# Fitting a nanobody to a charged site on a Bacillus DUF5348 protein

The site on this DUF5348 domain-containing protein from Bacillus is rich in charge and poor in greasy side chains. Acidic residues on helices lie beside strands and loops carrying arginines, glutamate and small polar residues. Such groups are comfortable in water, so a binder must replace the hydrogen bonds it displaces.

Target sequence: MSNEFKQLLDLAKELAPKLQKFSELYEDVERVTSPSELTMEERYQLNVLLRVGEKLDDASYGLNNMVKPVQTSGTLEKNYETGRYEVNGISLSSGYPVEYLSELDKCYIPSRIEHNGDDYYIVALGREEDIDGVRVRIKK

Starting nanobody (VHH): EVQLVESGGGQVETGGSLRLSCQASGSIRRIKFMAWFRQRPGKEREFVATIDIANGSTTYGSSVKGRFTISRDNAKSTVYLQMNSLKPEDTAVYYCYASLRYRGSWGQGTQVTVSS

Predicted starting complex, target first:
Amino acid sequence: MSNEFKQLLDLAKELAPKLQKFSELYEDVERVTSPSELTMEERYQLNVLLRVGEKLDDASYGLNNMVKPVQTSGTLEKNYETGRYEVNGISLSSGYPVEYLSELDKCYIPSRIEHNGDDYYIVALGREEDIDGVRVRIKK
Amino acid sequence: EVQLVESGGGQVETGGSLRLSCQASGSIRRIKFMAWFRQRPGKEREFVATIDIANGSTTYGSSVKGRFTISRDNAKSTVYLQMNSLKPEDTAVYYCYASLRYRGSWGQGTQVTVSS
């Protein structure tokens, strides 16, 4: 790893908790702020923060997930009695975070499990892709 | 965060109907789709129906297709599940689910009991 890569990684680890705090405040502000009670400049600032805030919340999720330790890794297997996929005794359902091993990228890709009406899938792999036998890891 | 509150559960006879409601609050603009799941006695939570919030597209589980209808009222931030021709095997706790870009949120569940 280059010195520049190490510095960027260290900076990302410092930014993660600050972005988490931003995301929490962003949600509170979005919930409680009435634009009619703001000055013109405050409305401008709110509008900018709302436009940027979704991108920063995505960044917050990505960086905070990156620094989490791996709990377990294994191969997804479908349990035909439940219709759910399992890895190392963990039964997965909609919303469950997983990272799948991409052969193209030669690394894990963060994603989650969702249901398309017929079967569960990994969002980043695609709504129609069969995930039985996909190598995954779970972070905690 | 998104908070989900289900209502409309209860006891009903076979062949009857119920309408479940799920009201969303909080960061609701970030919701991509909403869904209903259910957990039948002794079973794992399973998919029932989903609706895309932006385009209104719906998909149903095979066991409920033709009998259940998912719909939305965006003005009330509410999703409904109309359950018709109910059977004893529909007895379950029904959960509302909302998918955001990077995470999902679950409601507390509402009990539906279909008596024979």

Numbering runs sequentially along each chain, not by an antibody scheme. All structures and binding effects described here come from computer prediction, not laboratory measurement.

At the start, the binder's CDR3 reaches both the target's helical Asp57, Asp58 and Tyr61 and its strand residues Gly95, Arg112 and Glu114. CDR1 arginines pair with target acids, while framework residues rest against nearby loops. Each variant is built on the working design, the best so far, and compared with it.

## Ser27→Phe, Phe33→Pro and Arg103→Tyr

The call on these mutations is greatly weakened predicted binding. In CDR1, Ser27 only grazes the target's Glu30, and Phe33 lies against its Glu114. In CDR3, Arg103 forms a salt bridge with target Asp57. The variant gives up that aromatic ring and that charge together and finds no reliable pose, so no single mutation can be blamed. The starting design stays.

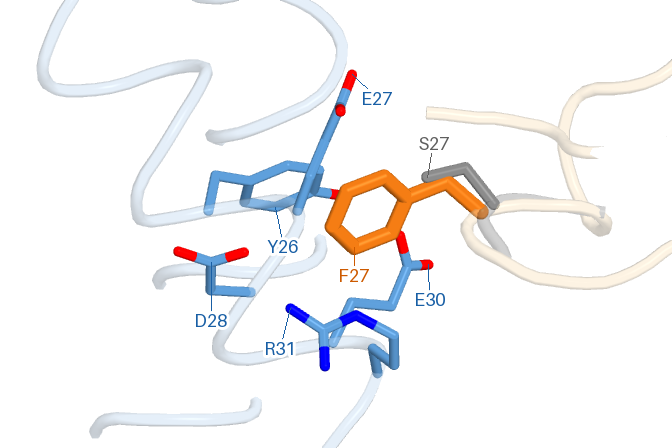
Ser27→Phe laid onto the earlier pose near target Glu27 and Glu30, with the old side chain gray, the new one orange and target residues blue. Each close-up shows one of several predicted models, with close polar atoms joined by dashes; the description keeps to bonds found in a majority of the models.

## Arg29→Asn, Leu100→Ala and Arg101→Glu

For this variant, predicted binding strength grows, and it becomes the working design. CDR1 position 29 loses its salt bridge to target Glu30, and CDR3 position 101 loses its bridge to Asp58. Ala100 and Glu101 keep their backbone hydrogen bonds to the target's Arg112.

Nearby, the binder's Tyr102 gains a backbone bond to Arg112, Arg103 replaces it in packing against target Tyr61, and Arg30 lets go of target Asp57. The loop may sit better despite the lost ion pairs, but the credit belongs to the set.

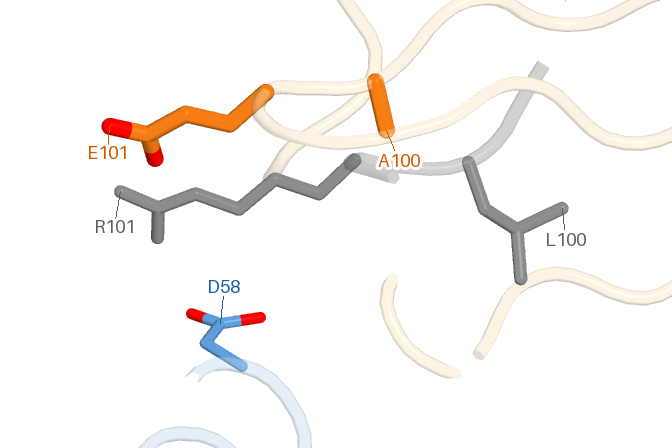
Arg101→Glu and Leu100→Ala, shown with target Asp58.

## Ser27→Ala, Tyr97→Thr and Ser99→Thr

With these mutations applied, binding is presumably much reduced. Binder Ser27 scarcely reaches target Glu54, but the two CDR3 residues are closely engaged. Tyr97 lies over the target's Ser94, Gly95 and Glu114, hydrogen bonding to the Gly95 backbone and to Glu114, while Ser99 bonds to Arg112 and Glu114. Threonine is probably too short for the first role and may crowd the second. No dependable pose emerges, and the variant is dropped.

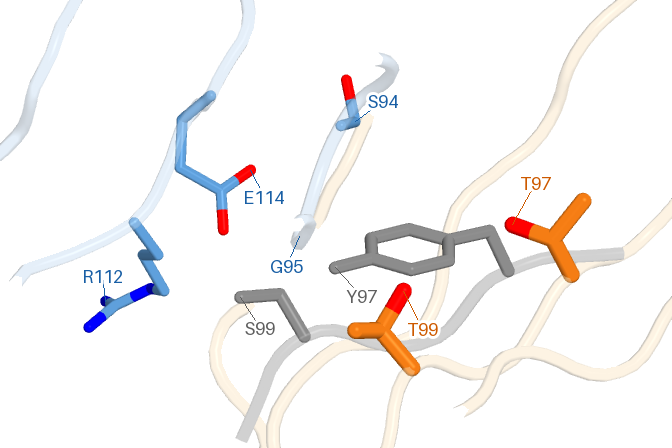
Tyr97→Thr and Ser99→Thr beside target Ser94, Gly95, Arg112 and Glu114.

## Tyr102→Gly

This mutation is predicted to weaken binding severely. Tyr102, in CDR3, rests on target Asp58 and bonds through its backbone to Arg112. Glycine could make the same backbone bond, yet the variant has no settled placement. Removing the whole side chain may leave the loop too flexible. The working design keeps Tyr102.

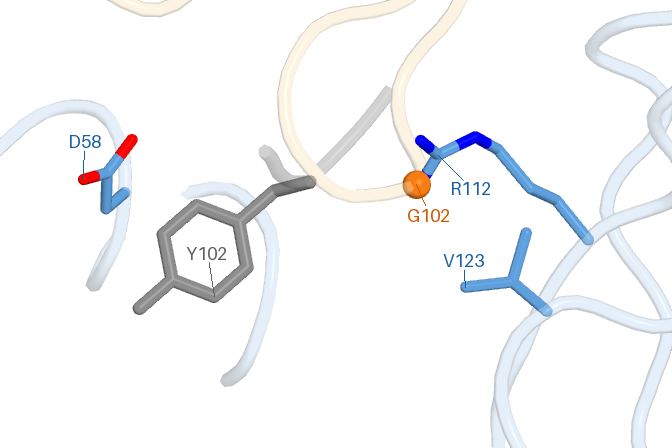
Tyr102→Gly laid onto the earlier pose, with target Asp58 and Arg112.

## Tyr102→Ala

Here the modelled strength of binding grows, and Ala102 is carried forward. Alanine retains both the packing on target Asp58 and the backbone bond to Arg112, and the binder's Glu1 gains a backbone hydrogen bond to target Asp57. The ring appears dispensable: a methyl group seems enough to supply the contact and backbone restraint that glycine lacks.

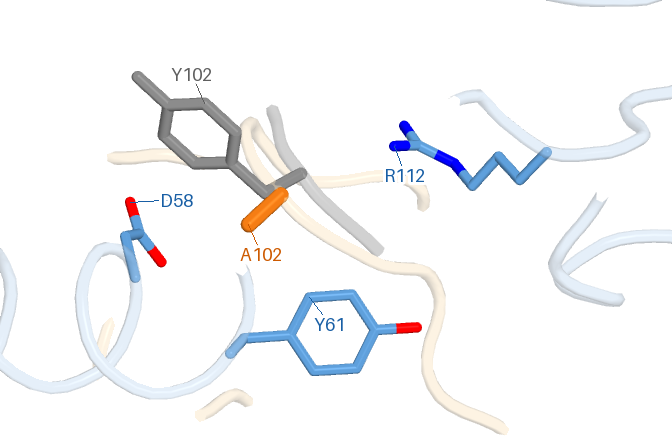
Tyr102→Ala among target Asp58, Tyr61 and Arg112.

## Ser99→Glu

With Ser99→Glu, expected binding falls steeply. The small CDR3 hydroxyl bonds to both the positive Arg112 and the negative Glu114 of the target. Glutamate might suit the arginine, but it is longer and brings like charge toward Glu114, which may explain why no convincing complex forms. Serine stays.

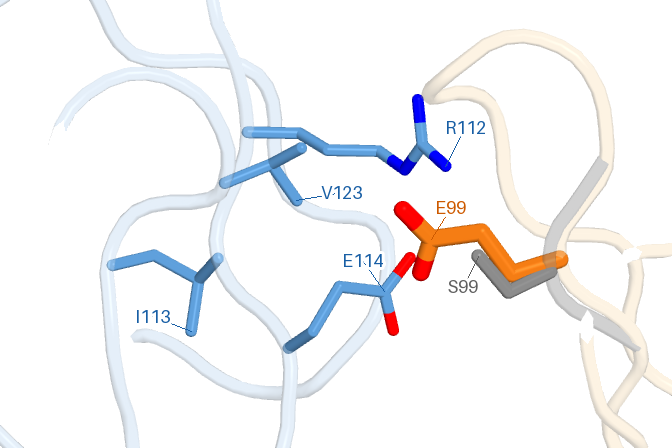
Ser99→Glu laid onto the earlier pose, beside target Arg112 and Glu114.

## Ser27→Arg and Arg30→Tyr

The prediction for this CDR1 pair is weaker binding. Arg27 turns a glancing touch on target Glu54 into packing and forms salt bridges with Asp57 and Asp58. Tyr30 exchanges the bridge that Arg30 has by now made with Asp58 for a hydrogen bond to Glu54.

Meanwhile, the binder loses Glu1's bond to Asp57 and Ala102's packing on Asp58. The new arginine may be displacing existing partners of those acids. Neither mutation is kept.

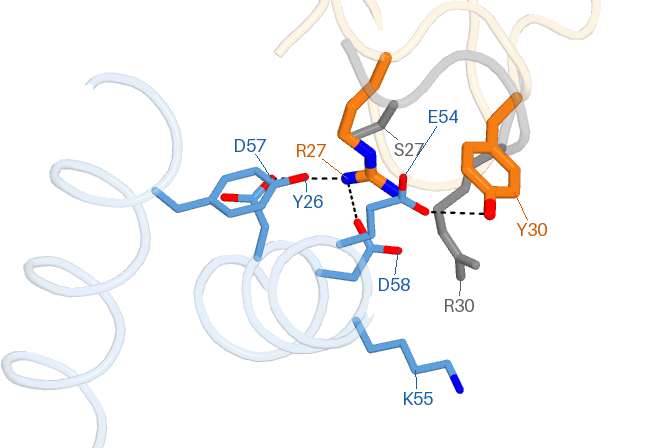
Ser27→Arg and Arg30→Tyr facing target Glu54, Asp57 and Asp58.

## Tyr97→Lys

For the Tyr97→Lys variant, computed binding strength shrinks drastically, and no credible pose remains. Lysine could in principle pair with target Glu114, but it lacks the flat ring that covers Ser94 and Gly95. This CDR3 position seems to need tyrosine's shape and hydrogen bonding more than a complementary charge, and Tyr97 is retained.

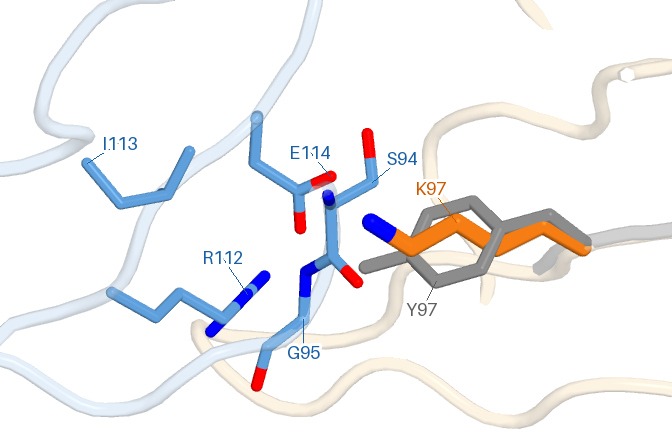
Tyr97→Lys laid onto the earlier pose, near target Ser94, Gly95 and Glu114.

## Arg103→Gln

With glutamine here, binding is presumably far poorer. In the working design, CDR3's Arg103 forms a salt bridge with target Asp57, hydrogen bonds to its backbone and leans on Tyr61. Neutral glutamine keeps only the Tyr61 packing, suggesting that the hold on Asp57 matters greatly. The mutation is discarded.

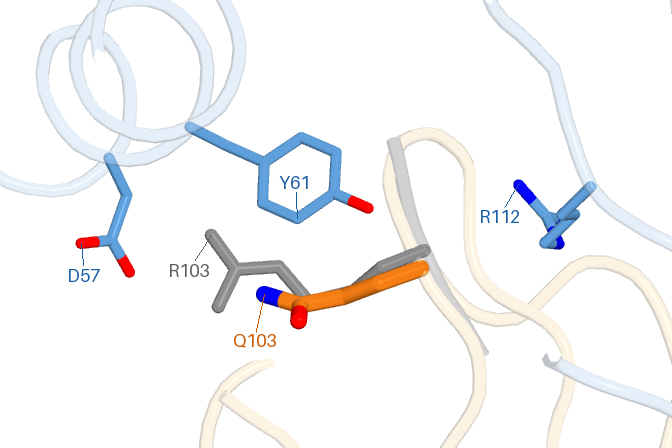
Arg103→Gln with target Asp57, Tyr61 and Arg112.

## Arg103→Val

Predicted binding is again heavily weakened relative to the working design. Valine is short and branched, with no side-chain donor or charge for target Asp57. The variant cannot be placed with confidence, and arginine remains.

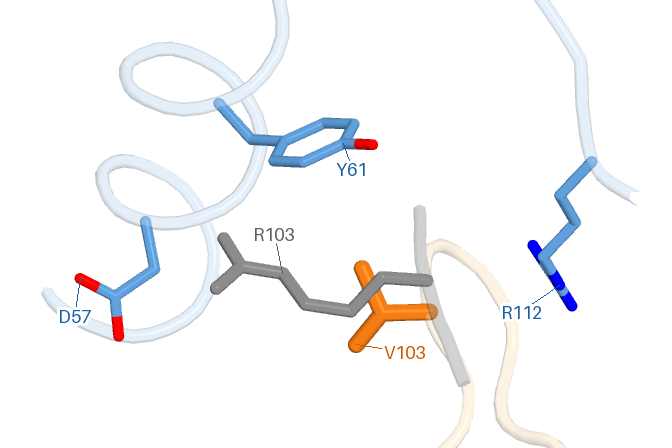
Arg103→Val near target Asp57 and Tyr61.

## Arg103→Lys

For the lysine variant, predicted strength shrinks, though less than with glutamine or valine. Lys103 keeps the charge but leaves target Asp57 and Tyr61, merely brushing Arg112. The binder's Glu1 bond to Asp57 and Ala102 packing on Asp58 also disappear. Charge apparently helps but cannot replace arginine's flat, multi-donor guanidinium group, so Arg103 stays.

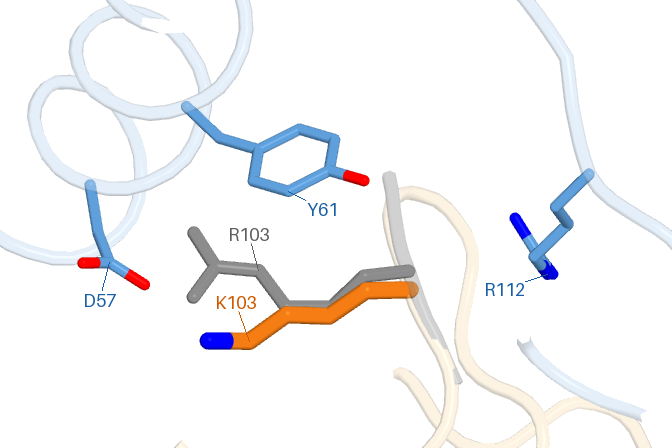
Arg103→Lys shown with target Asp57, Tyr61 and Arg112.

## Phe33→Trp, Ala100→Ser and Ala102→Arg

With this trio applied, modelled binding is sharply reduced. Trp33 in CDR1 still packs on target Glu114, Ser100 and Arg102 in CDR3 keep the backbone bonds to Arg112, and Arg102 still meets Asp58. Only the binder's Glu1 bond to Asp57 goes, so the contacts do not explain a drop this large. The variant is set aside.

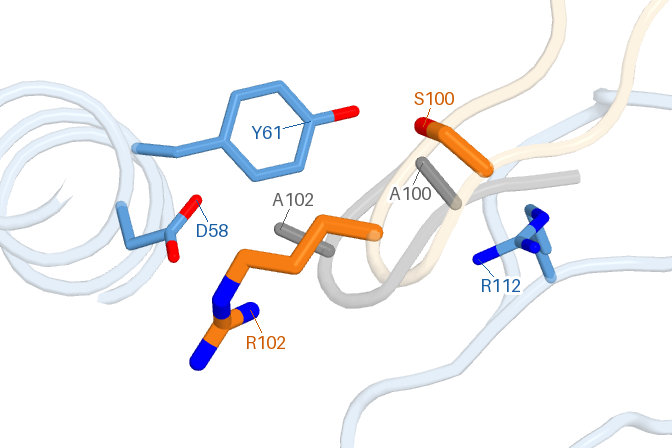
Ala102→Arg and Ala100→Ser near target Asp58, Tyr61 and Arg112.

## Arg30→Ser and Glu101→Arg

The call on this pair is improved predicted binding, and both mutations enter the working design. Ser30 has no lasting target contact, and the salt bridge to target Asp58 passes from CDR1 to the restored Arg101 in CDR3, which no longer makes a backbone bond to Arg112. Asp58 may be better served from CDR3. Still, position 101 has now changed in both directions within successful variants, so its own contribution is unresolved.

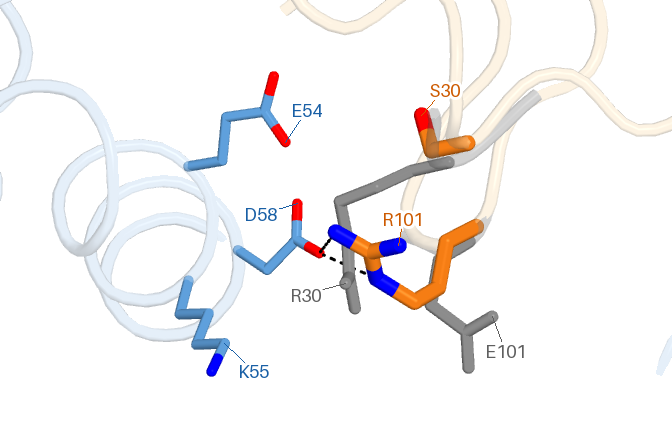
Glu101→Arg and Arg30→Ser with target Glu54, Lys55 and Asp58.

## Tyr97→Thr, Ser99→Asp and Arg101→Pro

For this CDR3 variant, expected binding strength shrinks greatly, with no trustworthy pose. It removes the ring over target Ser94 and Gly95, puts an acid where serine bonds to Glu114, and replaces Asp58's partner with a rigid proline. Any of these could be damaging, and none is carried forward.

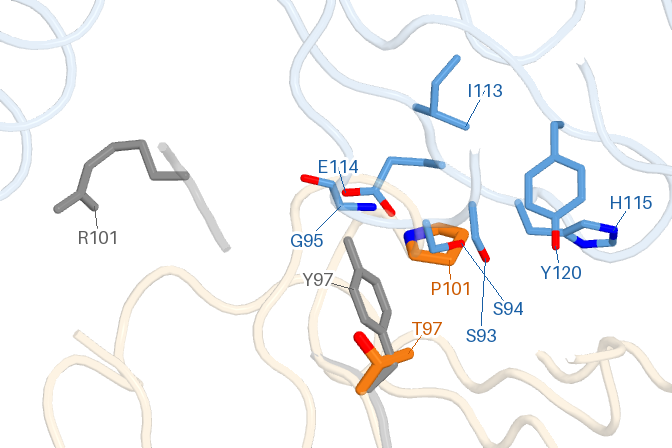
Tyr97→Thr and Arg101→Pro laid onto the earlier pose, with target Ser94, Gly95 and Glu114.

## Ser27→Pro, Phe33→Trp and Arg101→Leu

With these changes, binding is presumably much diminished, and the placement becomes uncertain. In the working design, Ser27 now packs against target Glu54, Phe33 against Glu114, and Arg101 pairs with Asp58. Proline may distort CDR1, tryptophan adds bulk and leucine cannot form a salt bridge, but their effects cannot be separated. The working design stands.

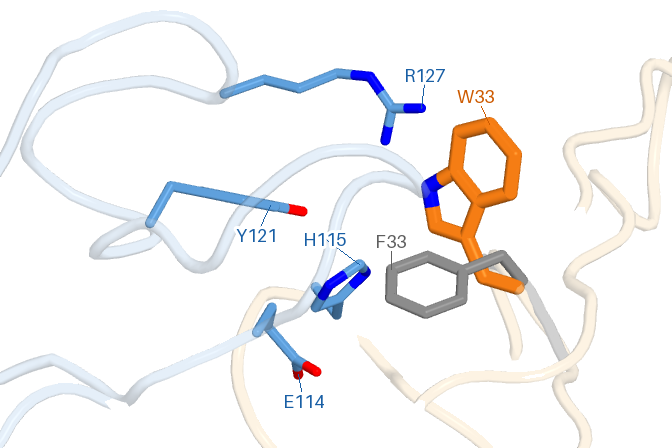
Phe33→Trp laid onto the earlier pose, near target Glu114, His115 and Tyr121.

## Tyr97→Thr, Ala100→Glu and Gly104→Gln

Predicted binding is far weaker, and this variant also lacks a reliable pose. Besides losing Tyr97's ring, CDR3 gains a charge at Ala100, which bonds to target Arg112 through its backbone, and bulk at Gly104, which skims Gly95 and Arg112. Losing the tyrosine is a plausible cause, given the lysine result, though it is not isolated here. All three are rejected.

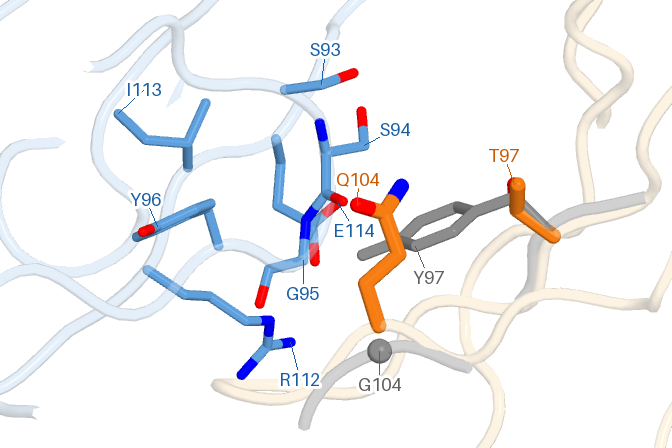
Tyr97→Thr and Gly104→Gln laid onto the earlier pose, by target Gly95, Arg112 and Glu114.

## Arg103→His

For the histidine variant, computed binding strength shrinks markedly. The ring packs on target Tyr61 but, being shorter and mostly neutral, makes neither of arginine's bonds to Asp57. The binder's Glu1 also loses its backbone bond to Asp57, and its negative charge now sits close to that acid. Arg103 is kept.

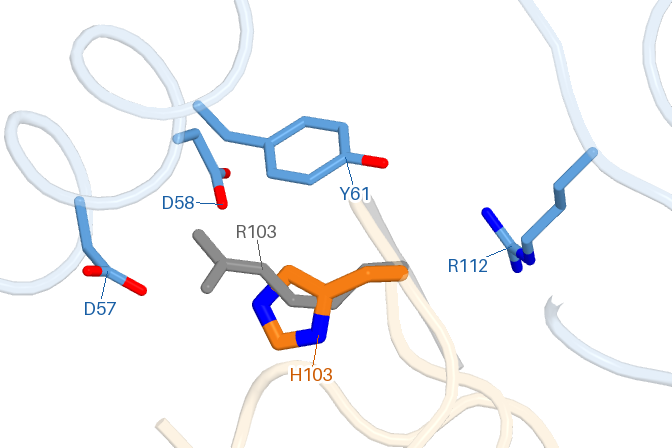
Arg103→His among target Asp57, Asp58, Tyr61 and Arg112.

## What this target wants from a binder

The best design overall is the working design that emerges from Arg30→Ser and Glu101→Arg. It differs from the start by Arg29→Asn, Arg30→Ser, Leu100→Ala and Tyr102→Ala. Its predicted binding is far better, although the modelled interface is only moderately certain.

Final nanobody: EVQLVESGGGQVETGGSLRLSCQASGSINSIKFMAWFRQRPGKEREFVATIDIANGSTTYGSSVKGRFTISRDNAKSTVYLQMNSLKPEDTAVYYCYASARARGSWGQGTQVTVSS

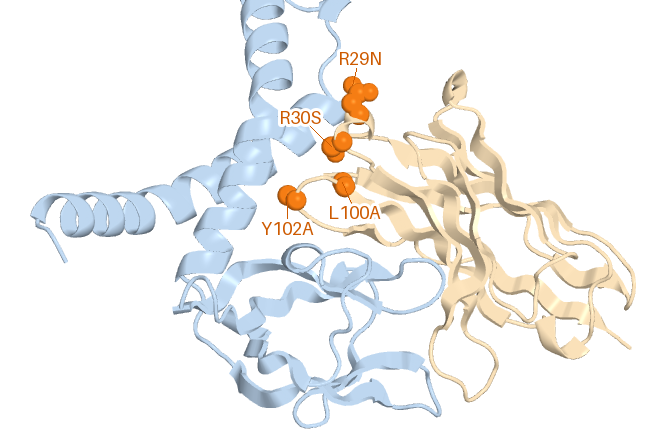
The final complex, with the target pale blue, the binder pale orange and side chains that differ from the start as orange spheres.

The predictions favor an interface carried by CDR3. They want tyrosine at binder position 97 to cover target Ser94 and Gly95 and bond to Glu114, a small hydroxyl at 99 between Arg112 and Glu114, and arginine at 103 to hold Asp57 while resting on Tyr61. Positions 100 and 102 engage Arg112 through their backbones and accommodate alanine, which at 102 outperforms tyrosine. Arg101 pairs with Asp58, though the evidence for it is less direct.

Around this core, the binder's Phe33 packs on target Glu114. Framework residues Phe37, Phe47 and Trp106 cover the target's Ser94, His115 and Gly117, and Glu44 pairs with target Arg84, but these framework positions are untested.

The predictions disfavor replacing Tyr97 or Arg103, even with lysine, placing an acid at 99, or trimming 102 to glycine. Nor do they reward salt bridges for their own sake: the best design sheds the CDR1 arginines at 29 and 30, while the variant that adds bridges from position 27 fares worse.